User: What surface does this minibinder cover on EsaG, the type VII secretion system protein from Staphylococcus aureus?

Target: MTFEEKLSKIYNEIANEISSMIPVEWEKVYTMAYIDDGGGEVFFNYTKPGSDDLNYYTNIPKEYNISVQVFDDLWMDLYDLFEELRDLFKEEDLEPWTSCEFDFTREGELKVSFDYIDWINSEFGQIGRQNYYKYRKFGILPETEYEINKVKEIEQYIKELEE

Starting binder: MTYRVRDGKIYVTVGSVENEKGKIAFKLHLSAKAKDKELVERMIKEVADNIIEALKAGKITKEQAIEFLEELKAFAEEYRAKH

Computed backbone of the complex, before any changes:
């Protein structure tokens, strides 16, 4: 298989896996993965038809009465697909990305972006990274002063990397 | 805290903890490659740091943070004994 054929296959598998994790009608999915050679995380938000409200994936088991164990197994499969995507870059002698945004719509639109910021080895943990992502992408701040201050620290850090 | 080992990887879940509205206020899902002791120790530190951050952000209570850290300690002791 060519690189583009392998890439398209993995993209379809990721979209299908996320779709299987959402047990209701949805319109848009916004996914972020932070992965390096040692491991990482993946998370997503989805919208429902007619609304721009973000629904964070961790609420799915309780909201729809899905076994936490079943849902976590699906998460493991999703994480492994993003690792497979990263491994494809290595196999092709491309610089392996450290973050991947994977956004798609019910209509079949797909936007994938890669970045190389070393989030996992930064001072900023998963809570801060997820809050910064939500702020950068959607303009939404977290609820507490502590979390808001952390987002501002990350925003400054990113500006310094760009200078 | 729960974990699974599959294909040389450790998958860790911490939480979940709900807020007063019944929404998940804290849950960690992460994976690490089990083959490299330094990377697993990095993951253990990362989990501990995220538990502390959740406490500082008001997402979990002190009692919940202590319970999660004790579970993490038990995991770390088990891992180190096997490796």
């Amino acid at each position: 298989m060519t690189f583009e054929e392998k890439l398209s296959k993995i993209y379809n598998e990721i979209a299908n896996e996320i779709s299987s994790m959402i047990p209701v009608e949805w319109e848009k999915v916004y996914t972020m993965a932070y992965i390096d050679d040692g491991g990482g995380e993946v998370f997503f938000n989805y919208t429902k038809p007619g609304s721009d409200d973000l629904n964070y994936y961790t609420n799915i088991p309780k909201e729809y009465n899905i076994s936490v164990q079943v849902f976590d197994d699906l998460w493991m499969d999703l994480y492994d697909l993003f690792e497979e995507l990263r491994d494809l870059f290595k196999e092709e002698d491309l610089e392996p990305w450290t973050s991947c945004e994977f956004d798609f719509t019910r209509e079949g639109e797909l936007k994938v972006s890669f970045d190389y910021i070393d989030w996992i080895n930064s001072e900023f943990g998963q809570i801060g990274r997820q809050n910064y992502y939500k702020y950068r992408k959607f303009g939404i701040l977290p609820e507490t002063e502590y979390e808001i201050n952390k987002v501002k620290e990350i925003e400054q850090y990113i500006k310094e990397l760009e200078e | 805290m729960t974990y699974r080992v599959r294909d040389g990887k450790i998958y860790v879940t911490v939480g979940s903890v709900e807020n007063e509205k019944g929404k998940i206020a804290f849950k960690l899902h992460l994976s690490a490659k089990a083959k490299d002791k330094e990377l697993v120790e990095r993951m253990i530190k990362e989990v501990a740091d995220n538990i502390i951050e959740a406490l500082k952000a008001g997402k979990i209570t002190k009692e919940q943070a202590i319970e999660f850290l004790e579970e993490l300690k038990a995991f770390a002791e088990e891992y180190r004994a096997k490796h």

Expert: It covers an acidic helical face from target Asp72 to Glu83, a nearby patch around Lys62, a strand edge at Gly40, and the helices bearing Gln126, Ile127 and Tyr146. All structures and binding outcomes here are computed, and none is measured.

User: The first step swaps binder Thr13 to Val, Lys27 to Arg and Arg42 to Lys. Does it gain or lose affinity?

Expert: It loses predicted affinity, so the start remains the running best. Position 27 keeps its salt bridge to target Asp72, which position 13 still only grazes, and position 42 keeps its bonds to target Asp36 and Asn121. Some packing shifts elsewhere, but the contacts do not clearly explain the loss.

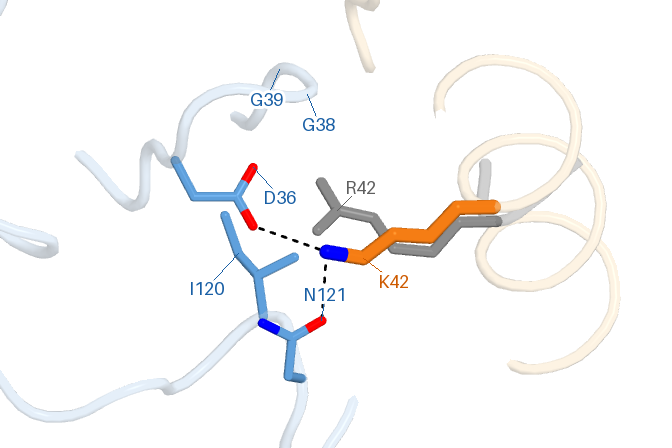
Binder Arg42 to Lys near target Asp36 and Asn121, with the old side chain gray, the new one orange and target residues blue. Only one of the repeated predictions is pictured each time, with dashes for its possible hydrogen bonds; the text goes by what most predictions agree on, which may be fewer bonds.

User: I need a binder at least as good as the running best. Does Ser31 to Phe with Asn50 to Val clear that bar?

Expert: No, it is predicted to fall far short. Position 31 loses its backbone hydrogen bond with target Gly40, and position 50 its hydrogen bond to the backbone of target Gln126. The bulky ring may disrupt strand pairing, and valine's side chain cannot hydrogen-bond, so either could be responsible.

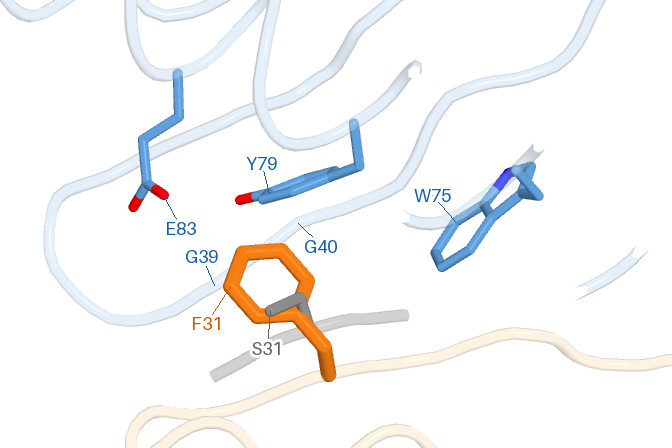
Binder Ser31 to Phe near target Gly39, Gly40 and Tyr79.

User: Does Glu18 to Asp with Ala54 to Met improve or worsen binding?

Expert: It greatly worsens predicted binding. The shorter Asp18 loses the salt bridge to target Lys62, and neighboring loop contacts go too. Met54 presses against target Ile127, which alanine hardly reaches. Lost reach or new crowding could be the cause.

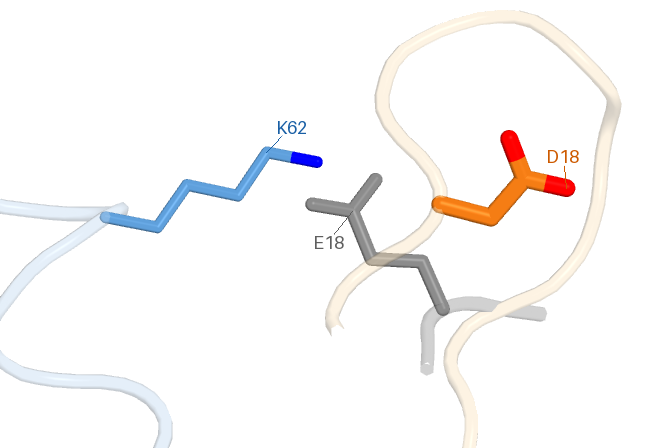
Binder Glu18 to Asp near target Lys62.

User: Would Arg4 to Lys bind better or worse than the running best?

Expert: About the same, by prediction, so it is not kept. Both side chains pair with target Asp73 and rest on Met76, suggesting that either long, positive residue serves.

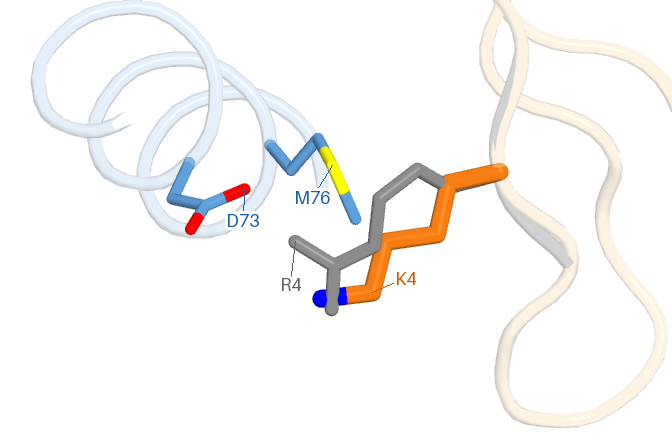
Binder Arg4 to Lys near target Asp73 and Met76.

User: Should I expect His29 to Leu to leave binding intact?

Expert: Yes, modelled binding is intact, though His29 stays. Leucine gives up hydrogen bonds to target Tyr57 and Asp72 but still nestles against both and Trp75. Filling this space may matter more than those bonds.

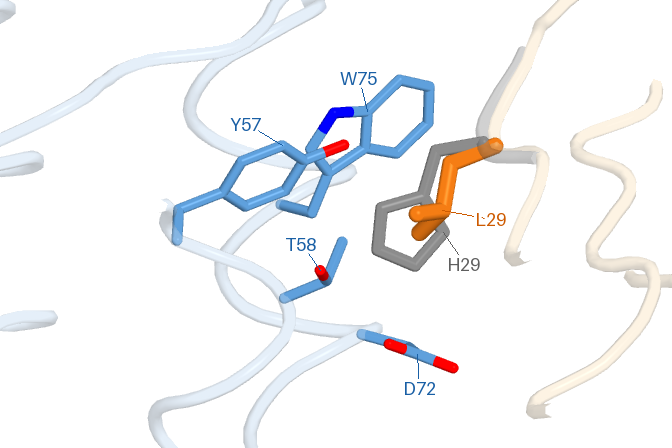
Binder His29 to Leu near target Tyr57, Asp72 and Trp75.

User: Briefly: Ser31 to Thr plus Lys56 to Met, and binding?

Expert: No predicted effect, and neither is kept. Thr31 preserves the backbone bond with target Gly40 and the contact with Tyr79. Met56 lies against target Tyr146 as lysine does, so that contact may not need a charge.

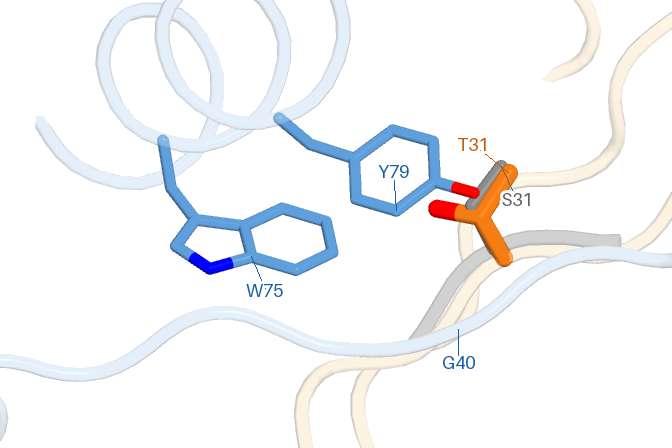
Binder Ser31 to Thr near target Gly40 and Tyr79.

User: Does Leu30 to Met with Ala57 to Phe gain or lose affinity?

Expert: Neither; predicted affinity is conserved, and the running best stands. Position 30 remains a marginal contact. Phe57 adds target Ile127 and Lys150 to alanine's partners, Tyr146 and Glu147, but binder Phe26 leaves target Ile127 and binder Glu53 loses its hydrogen bond to target Tyr146. Gains and losses may cancel.

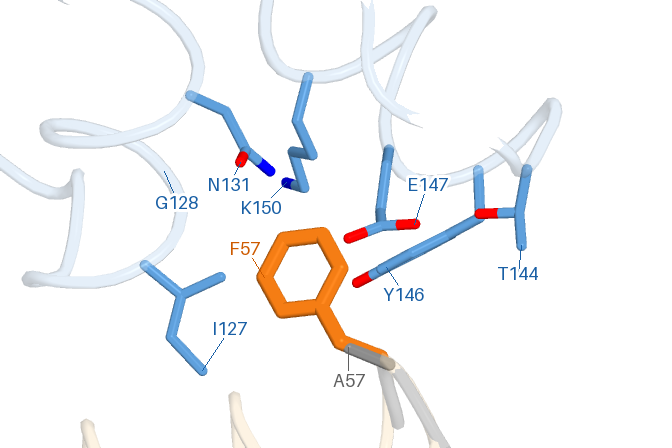
Binder Ala57 to Phe near target Ile127, Tyr146, Glu147 and Lys150.

User: Is Arg6 to Ser at least as good as the running best?

Expert: No, it falls short in the prediction. Arginine lies on target Met76 and forms salt bridges with Asp77 and Asp80, whereas serine makes no lasting contact. This acidic face appears to reward reach and positive charge.

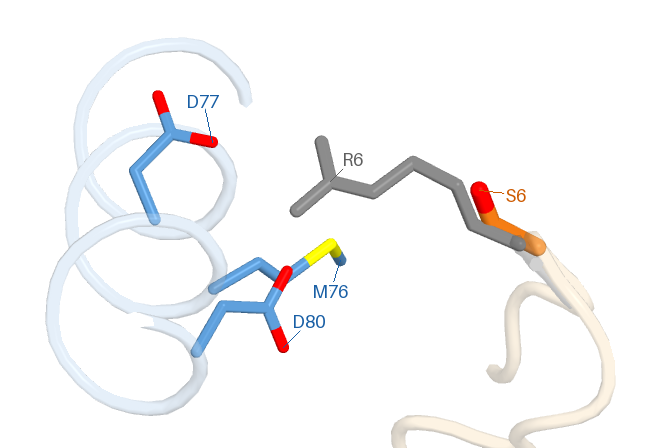
Binder Arg6 to Ser near target Met76, Asp77 and Asp80.

User: Does Thr13 to Val alone improve or worsen binding?

Expert: Neither; it is predicted to be neutral and is not kept. Valine sits more snugly against target Asp72, without evident benefit. The first step's loss therefore probably involves the swaps at binder positions 27 or 42.

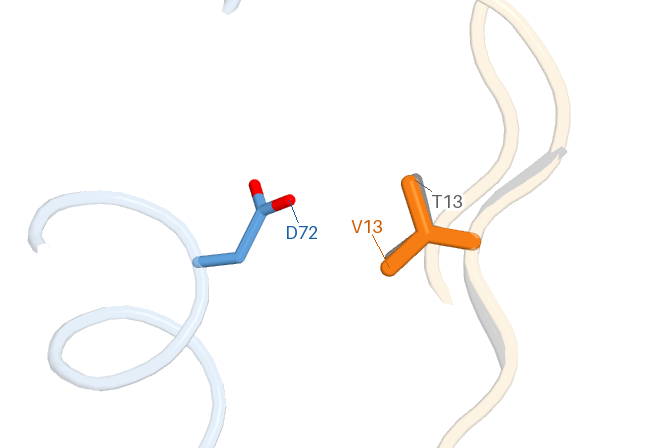
Binder Thr13 to Val near target Asp72.

User: Would Glu53 to Phe bind better or worse?

Expert: Better, by prediction, and it becomes the running best. Glutamate touches and hydrogen-bonds to target Tyr146. Phenylalanine trades that bond for packing across target Ile127, Gly128, Tyr146, Glu147 and Lys150. The ring probably buries more nonpolar surface, and removing a negative charge near target Glu147 may also help.

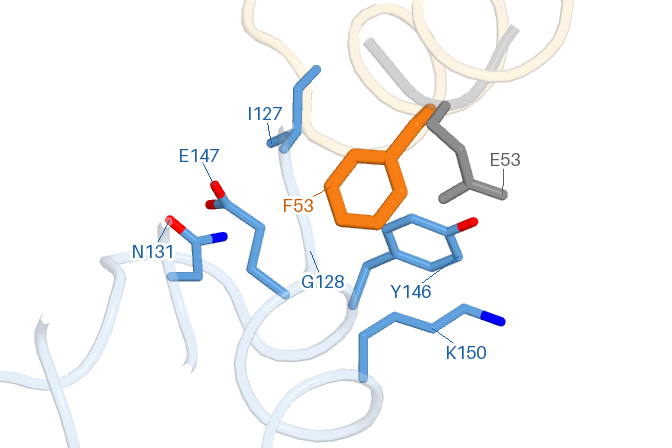
Binder Glu53 to Phe near target Ile127, Gly128, Tyr146, Glu147 and Lys150.

User: Should I expect Leu30 to Tyr, Ser31 to Ala and Asn50 to Asp to change binding?

Expert: Yes, slightly for the better in the prediction, and all three carry forward. Tyr30 settles against target Gln126, which leucine only brushes. Ala31 retains the backbone bond with target Gly40. Asp50 keeps asparagine's hydrogen bonds to the backbone of target Gln126 and Ile127 and adds contact with Gly125. A negative charge often suits the start of a helix like this one, but no single swap can be credited.

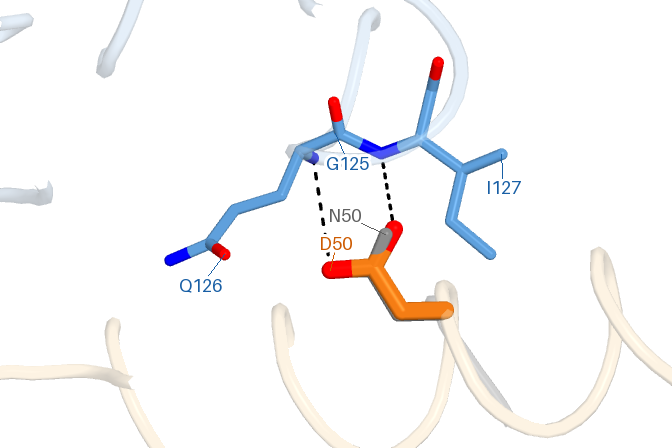
Binder Asn50 to Asp near target Gly125, Gln126 and Ile127.

User: Briefly: Tyr30 to Trp and binding?

Expert: No predicted effect, so Tyr30 stays. Tryptophan only skims target Gly40, Trp75 and Gln126, suggesting that tyrosine's closer fit against Gln126 is dispensable.

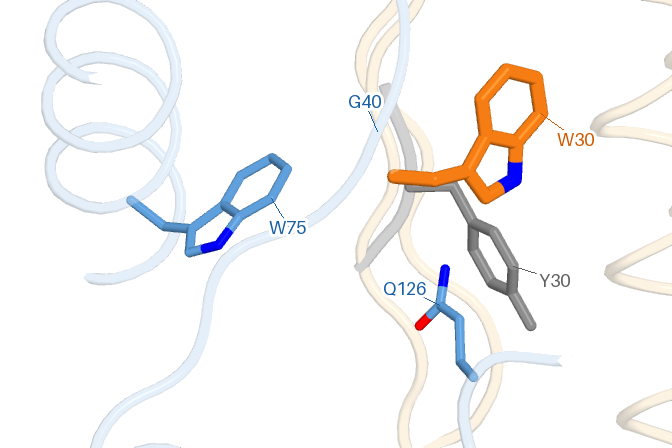
Binder Tyr30 to Trp near target Gly40, Trp75 and Gln126.

User: Does combining Glu18 to Lys, His29 to Leu and Lys33 to Asn gain or lose affinity?

Expert: It loses a great deal of predicted affinity. Lys18 replaces the salt bridge to target Lys62 with a like charge. Leu29 drops the hydrogen bonds to target Tyr57 and Asp72, and Asn33 lets go of target Asp37 and Gly38. Since Leu29 alone is neutral in the starting binder, the other two are likelier causes.

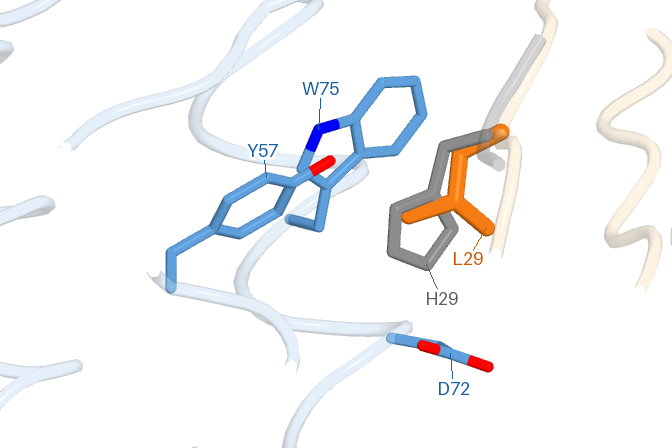
Binder His29 to Leu near target Tyr57, Asp72 and Trp75.

User: Does Arg4 to Lys, made on the present running best, at least equal it?

Expert: Yes, it matches it in predicted binding, without replacing it. Lysine again preserves the salt bridge to target Asp73 and the contact with Met76.

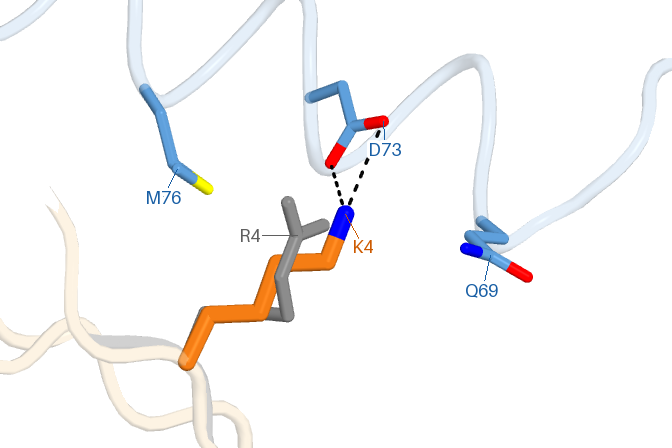
Binder Arg4 to Lys near target Gln69, Asp73 and Met76.

User: Does Leu28 to Gln with Ala32 to Val improve or worsen binding?

Expert: It slightly improves predicted binding, and both swaps are kept. Leucine simply rests on target Gln126 and Ile127, while glutamine hydrogen-bonds to target Gln126 and Gln130 and still touches Ile127. Val32, like alanine, scarcely reaches target Gly38 and Gly39. The new hydrogen bonds are a plausible reason, though this step does not isolate them.

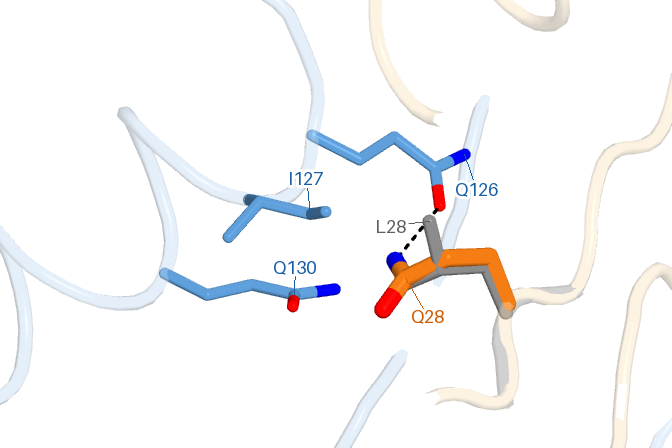
Binder Leu28 to Gln near target Gln126, Ile127 and Gln130.

User: Would Lys23 to Gln with Ala31 to Val bind better or worse?

Expert: About the same, as modelled, so neither is kept. Position 23 stays at the fringe, near target Asn59. Val31 holds the backbone bond with target Gly40 and adds contact with Trp75, so a small branched side chain seems to fit.

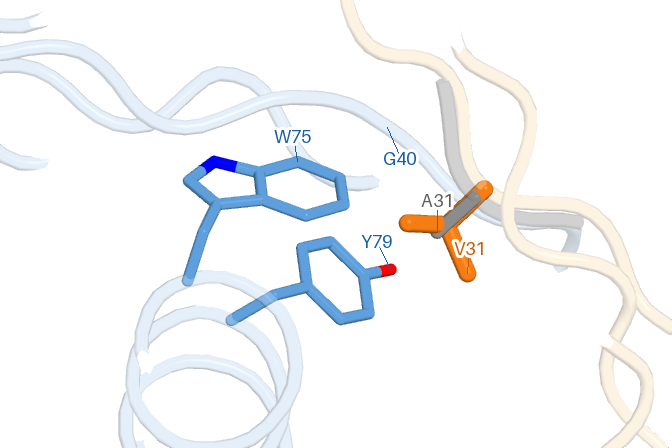
Binder Ala31 to Val near target Gly40, Trp75 and Tyr79.

User: Should I expect His29 to Leu, Ala31 to Ser and Asp50 to Asn to leave binding intact?

Expert: No, predicted binding changes for the worse, and the running best stands. Leu29 loses the hydrogen bonds to target Tyr57 and Asp72, Ser31 keeps alanine's contacts, and Asn50 loses packing against target Gly125 and Ile127. Binder Gln28 also loses its bond to target Gln130. Undoing two carried swaps may account for this, but a cost from leucine here cannot be excluded.

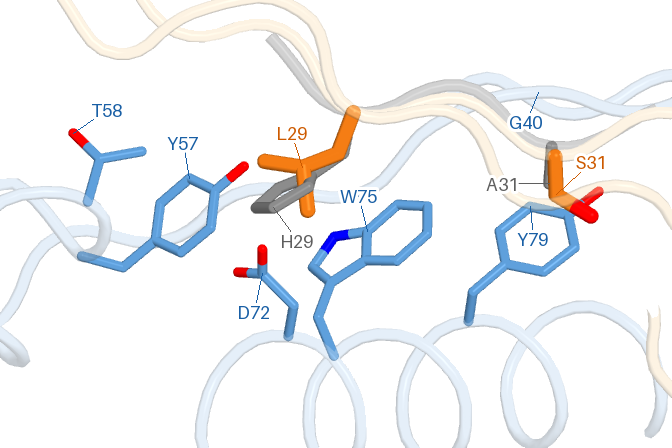
Binder His29 to Leu and Ala31 to Ser near target Gly40, Tyr57, Asp72 and Tyr79.

User: Which design is best overall?

Expert: The one carrying Leu28 to Gln, Leu30 to Tyr, Ser31 to Ala, Ala32 to Val, Asn50 to Asp and Glu53 to Phe. It is predicted to bind far better than the start, with a confidently modelled interface.

Its sequence: MTYRVRDGKIYVTVGSVENEKGKIAFKQHYAVKAKDKELVERMIKEVADDIIFALKAGKITKEQAIEFLEELKAFAEEYRAKH

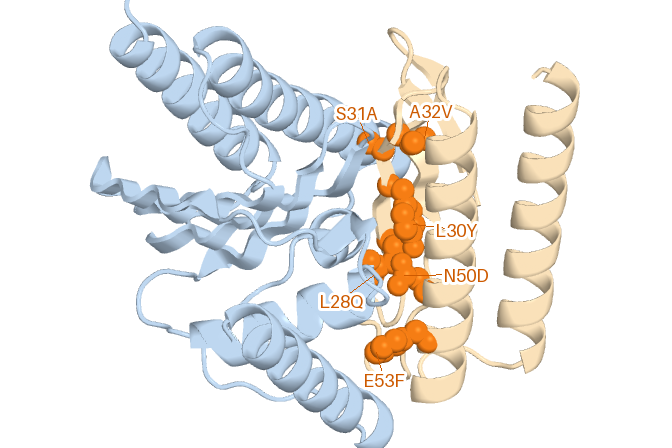
The whole final complex, with the target pale blue, the binder pale orange and side chains that differ from the start as orange spheres.

User: What does this target want from a binder?

Expert: The predictions favor phenylalanine at binder position 53, against target Ile127 and Tyr146, the only gain traced to a single swap. Around target Gln126 they lean toward hydrogen-bonding side chains, binder Gln28 and Asp50, though both come from combined steps.

On the acidic helix they favor long, positive side chains: binder Arg6, and either Arg or Lys at position 4. Binder Lys9 and Tyr11 also contact this face but are untested. Along the strand edge, binder position 31 suits a small residue that preserves pairing with target Gly40, while position 30 accepts several large ones. Binder His29 fills the space by target Trp75, where leucine alone is also tolerated.

The predictions argue against shortening binder Arg6 to serine. Less certainly, because the swaps come in groups, they disfavor Phe31, Val50 and Met54 in the binder, and replacing its Glu18, Lys27, Lys33 or Arg42.